Designing a minibinder against human RPB7

The target is human DNA-directed RNA polymerase II subunit RPB7.

Target sequence: MFYHISLEHEILLHPRYFGPNLLNTVKQKLFTEVEGTCTGKYGFVIAVTTIDNIGAGVIQPGRGFVLYPVKYKAIVFRPFKGEVVDAVVTQVNKVGLFTEIGPMSCFISRHSIPSEMEFDPNSNPPCYKTMDEDIVIQQDDEIRLKIVGTRVDKNDIFAIGSLMDDYLGLVS

Starting binder sequence: RDERRERAVERFLRRAARWLELLRAFIRSQGFDDEIRERAVSTFFRQSEARFAPYLRALEEAAQ

Predicted starting complex, target first:
Amino acid sequence: MFYHISLEHEILLHPRYFGPNLLNTVKQKLFTEVEGTCTGKYGFVIAVTTIDNIGAGVIQPGRGFVLYPVKYKAIVFRPFKGEVVDAVVTQVNKVGLFTEIGPMSCFISRHSIPSEMEFDPNSNPPCYKTMDEDIVIQQDDEIRLKIVGTRVDKNDIFAIGSLMDDYLGLVS
Amino acid sequence: RDERRERAVERFLRRAARWLELLRAFIRSQGFDDEIRERAVSTFFRQSEARFAPYLRALEEAAQ
């Protein structure tokens, strides 16, 4: 779920920042540019822990900007297939449940919801419920899901989840 | 209704607290300092802000 990994990032520095504070400027710019972002392969960057190397700057043609390759380590948030996690339901419709696992989106297909739960489009808000209405899942409810896959899309990652085990579903 | 929304906000905040405890436990196990911990907590909050904003607004309205 949380990992400490090595990453790389390029910092483009405007000439106005050249001076005795260059190292601190590069550090602060790195934090601002990577912390809180999603690298689809590595997940969500939470905090930079060390700067391992600031490489030689490469002057960019025509403008005097300098590009610095930076190697660093960071704490990342990256759930994997097979993990059981708690999520908040954000949207309910006939194709399934849309949820969020902290900063990451997770979709649960209708086919990964136990057949005992039927979609009720007429309730407000819409929900999935058992016939006896003992269990109702709707927007803002907390559920426990199993991650059955992840998808990487450019600079984003999202999960595919399932409620198809006895220990999964509404968290009361 | 407001009561359902308030319960949802409370659950959401408890859940955020559980995620933050997991993050703090990880940071402690690795031996990172307080600066890293504070940035990590701040980043987690910012990453989730858009998702949390409706609940925070409801909480603010309830508290005046």

All structures and binding effects here are computed predictions that only experiments could confirm.

Problem. The first round makes the substitution R39->F in the binder's second helix. What happens when an aromatic ring replaces arginine?

Solution. Predicted binding is reduced. Binder R39 lies against target F31, forms a salt bridge with target E35 and donates a hydrogen bond to the backbone of target V48. Phenylalanine can supply neither polar interaction, which may explain the loss, although the variant cannot be placed reliably on the target. The starting sequence remains the working design.

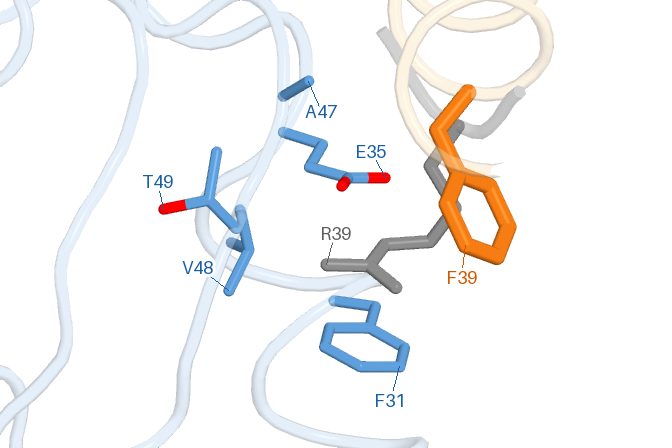
R39->F near target F31, E35 and V48, with the old side chain in gray, the new one in orange and target residues in blue. These views use one predicted model apiece and draw its polar contacts as dashes; only those that persist from model to model count as bonds in the text.

Problem. How does a small, branched side chain fare at the same position, with R39->V?

Solution. It comes out behind in the prediction and is dropped. Its binding geometry is uncertain, but valine lacks both the charge that suits target E35 and the reach of arginine.

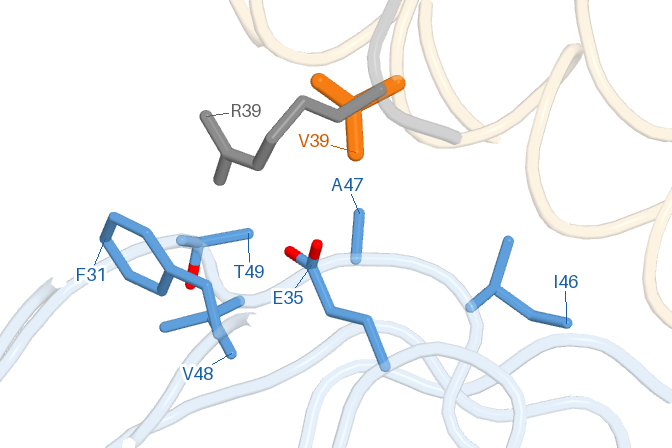
R39->V beside target F31, E35, I46 and V48.

Problem. What follows from pairing F12->Y, in the binder's first helix, with R39->I?

Solution. The pair is predicted to impair binding and is set aside. No dependable model of the complex emerges. Binder F12 has no consistent target contact, so the missing arginine is the likelier cause, though this round cannot separate the two substitutions.

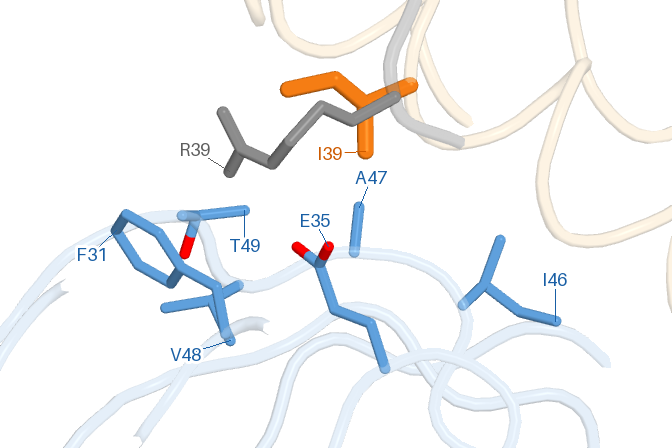
R39->I with target F31, E35, I46 and V48 around it.

Problem. I36->W puts a larger hydrophobic group on the binder's second helix. What does the added bulk do?

Solution. Predicted binding is sharply reduced, so isoleucine stays. Binder I36 rests against T49 on a target strand. The indole ring may be too large for that space, but the variant's placement is too uncertain to show a clash.

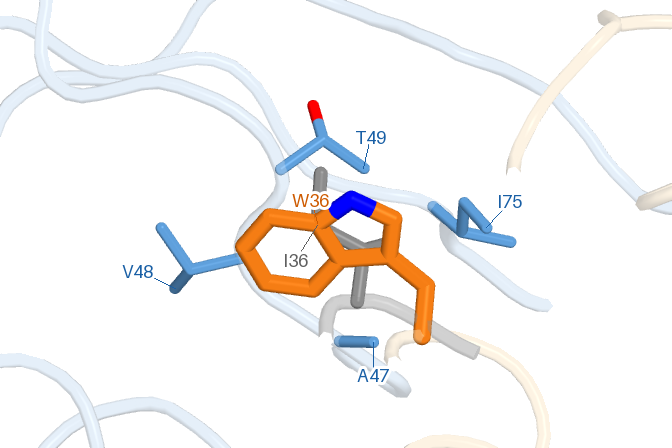
I36->W next to target A47, V48, T49 and I75.

Problem. Does exchanging one positive residue for another matter, as with R51->K in the second helix?

Solution. The lysine variant comes out ahead in the prediction and becomes the working design. Binder R51 touches target E100 and P103, with a salt bridge to the former and a hydrogen bond to the backbone of the latter. K51 keeps only the hydrogen bond. Meanwhile, binder W19 gains contact with target P103, and binder Y55 lets go of target D140. These changes do not readily explain the improvement.

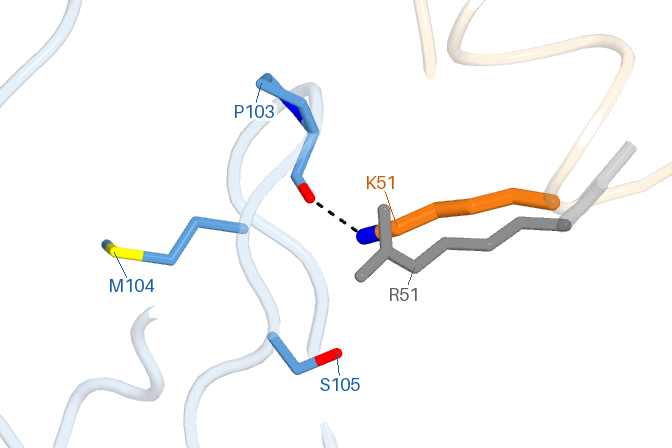
R51->K near target P103, M104 and S105, with the old binder superimposed on the new pose.

Problem. What is the effect of shortening a hydrophobic side chain in the first helix with L23->V?

Solution. Predicted binding is essentially unchanged. Binder L23 reaches target F2 and I46, whereas valine reaches only F2. Binder R18 loses a salt bridge to target D86 and binder R39 loses its backbone hydrogen bond, but binder R15 gains hydrogen bonds to the target backbone at D140 and D141. The gains and losses may cancel, and the working design keeps leucine.

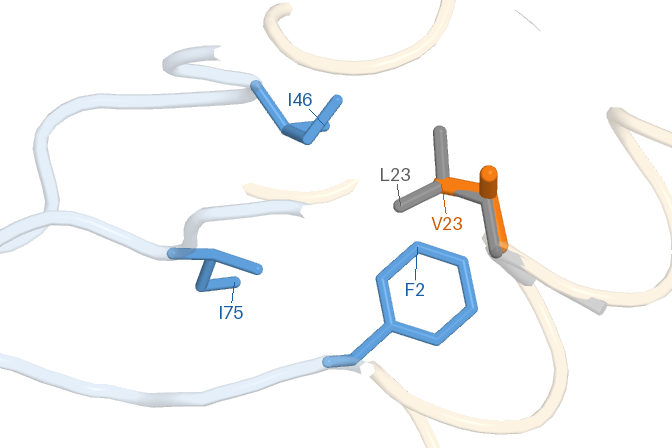
L23->V facing target F2, I46 and I75.

Problem. R14->V removes a positive charge from the first helix. How does the prediction respond?

Solution. It stays about level, and the substitution is not adopted. Binder R14 only grazes target V88 and D140, and valine just brushes V88. Despite small shifts elsewhere, this position seems too peripheral to matter much.

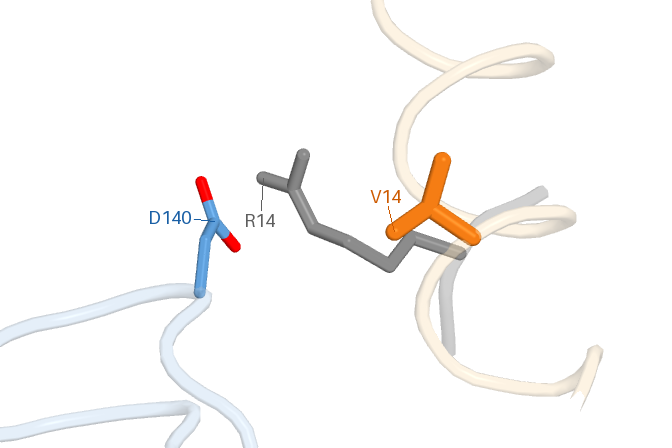
R14->V shown with target D140.

Problem. Suppose a polar residue in the second helix turns hydrophobic, through Q47->L. Which way does predicted binding move?

Solution. It is greatly improved in the prediction, and L47 joins the working design. Binder Q47 touches target G36 and hydrogen-bonds to its backbone. Leucine gives up that bond but nestles against target G36, F44 and P103. Binder W19 also shifts from target P103 to M1 and I101, among other adjustments. Phenylalanine and proline offer a nonpolar surface, and covering it is probably worth more than a hydrogen bond that water could also provide.

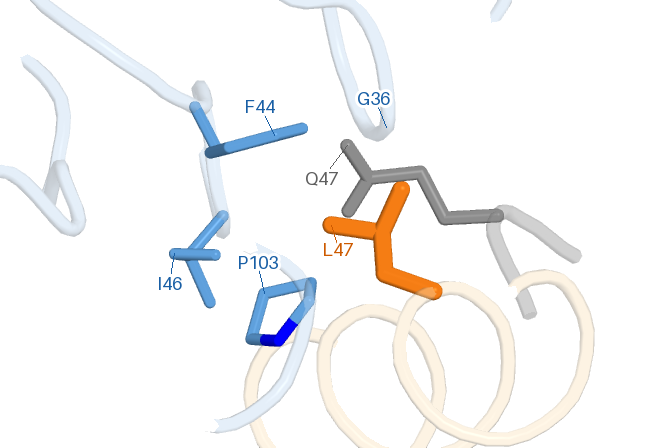
Q47->L among target G36, F44, I46 and P103.

Problem. This round enlarges one side chain with A8->L in the first helix and trims another with I36->V in the second. What is the net effect?

Solution. The pair comes out slightly ahead in the prediction, and both are carried forward. Binder A8 has no lasting target contact, whereas L8 leans on target D140. Binder V36 meets target T49 as isoleucine does, and binder Y55 loses a contact with target D140 that had reappeared in the working design. The longer reach of leucine may help, but neither substitution is tested alone.

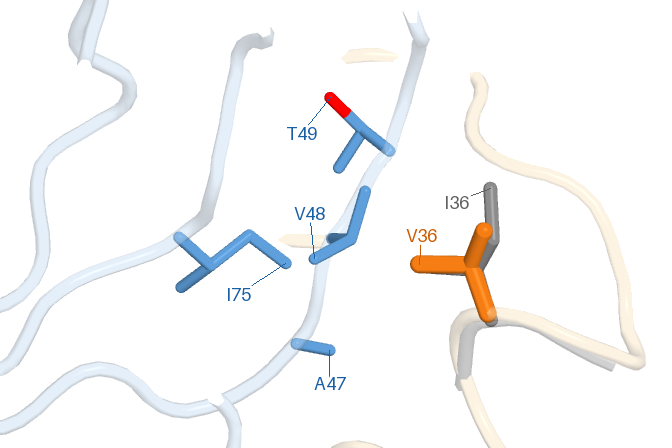
I36->V alongside target A47, V48, T49 and I75.

Problem. What do S48->V and K51->Q do together, removing a hydroxyl and a charge from the second helix?

Solution. They leave predicted binding about the same, and neither is kept. Binder S48 skims target G102 and P103, and valine sits against them more fully. In the current working design, K51 touches target E100 and P103 and hydrogen-bonds to target S105, while glutamine engages only P103, including its backbone. Either the effects offset each other or both are small.

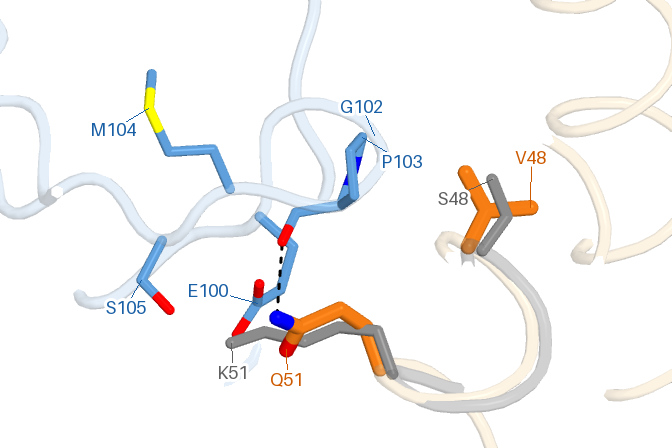
S48->V and K51->Q near target E100, G102, P103 and S105.

Problem. Near the end of the second helix, L59->I moves a side chain's branch point. Does that register?

Solution. Predicted binding hardly moves, so leucine remains. Isoleucine turns a glancing contact with target Q139 into a closer one, and binder Y55 picks up Q139 and the backbone of target D140. These extra contacts bring no evident benefit, perhaps because they lie at the rim of the interface.

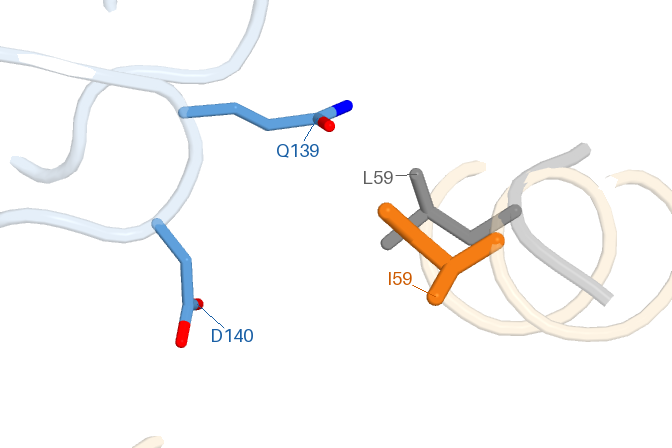
L59->I beside target Q139 and D140.

Problem. How does a flexible chain compare with an aromatic ring, with F26->M in the first helix?

Solution. The two come out roughly even in the prediction, and phenylalanine is retained. Binder F26 covers target F2, Y3 and I75, while methionine covers target Y3, H4 and I75. This patch appears to accept a sizeable nonpolar group with or without a ring.

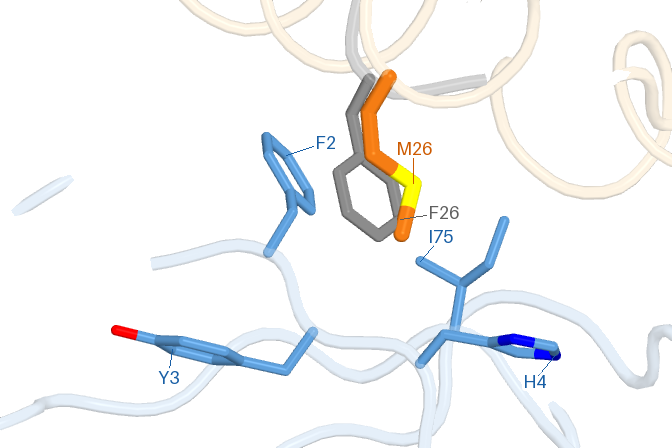
F26->M against target F2, Y3, H4 and I75.

Problem. What comes of replacing an alanine in each helix, with A16->L and A53->Q?

Solution. Predicted binding is about unchanged, and both alanines stay. Neither position makes a persistent target contact before or after, which probably explains why the larger side chains matter so little.

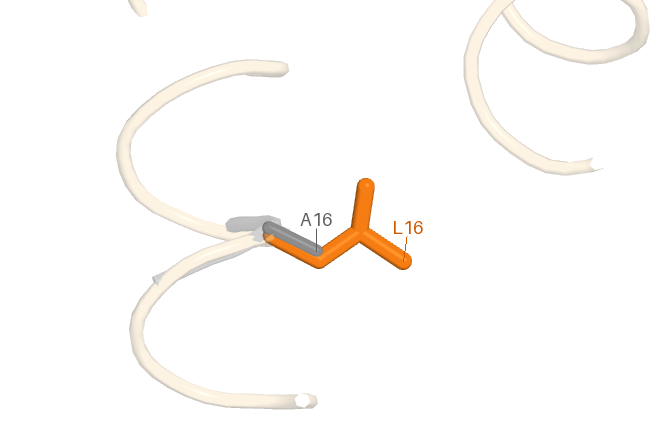
A16->L, with no target residue near enough to be drawn.

Problem. Histidine is both aromatic and able to form hydrogen bonds. How does R39->H fare in the second helix?

Solution. It is predicted to impair binding severely, and arginine stays. Binder H39 touches target E35 and A47 and hydrogen-bonds to E35, but the salt bridge, the contact with target F31 and the bond to the backbone of target V48 are gone. Binder W19 also loses target M1 and F2, and binder I27 loses target I75. New polar contacts from binder R11, R15 and R18 evidently do not compensate. Like phenylalanine, valine and isoleucine, histidine lacks arginine's combination of length and dependable charge, which suggests that this is what the site needs.

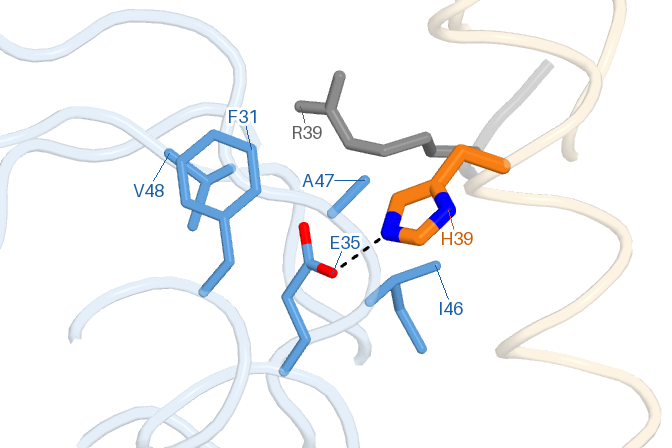
R39->H near target F31, E35, A47 and V48.

The best design carries A8->L, I36->V, Q47->L and R51->K. It comes out far ahead of the start in the prediction, and its interface is modelled with confidence.

Final binder sequence: RDERRERLVERFLRRAARWLELLRAFIRSQGFDDEVRERAVSTFFRLSEAKFAPYLRALEEAAQ

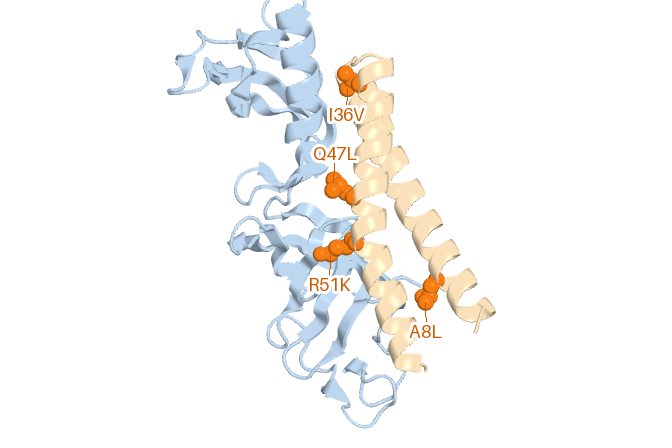
The whole final complex, with the target in pale blue, the binder in pale orange and the side chains that differ from the start as orange spheres.

What, then, does RPB7 want from a binder? The predictions favor arginine at binder position 39, spanning target F31, E35 and V48, and leucine at binder position 47, covering target G36, F44 and P103. They also place a broad nonpolar face on the target. Binder W19 and F44 lie on the patch around target F2 and F77, while binder L23, F26, I27 and F32 cover the strands bearing target F2 and I75. Within that face, valine at 23 and methionine at 26 are tolerated, and the other positions are untested.

The predictions further favor a modest branched side chain at binder position 36, against target T49, and lysine over arginine at 51. Leucine at 8 may add a little, while the substitutions tried at binder positions 14, 16, 53 and 59 make little difference. The things to avoid are replacing binder R39, putting something as bulky as tryptophan at 36, and leaving polar glutamine at 47 where leucine can cover a nonpolar surface.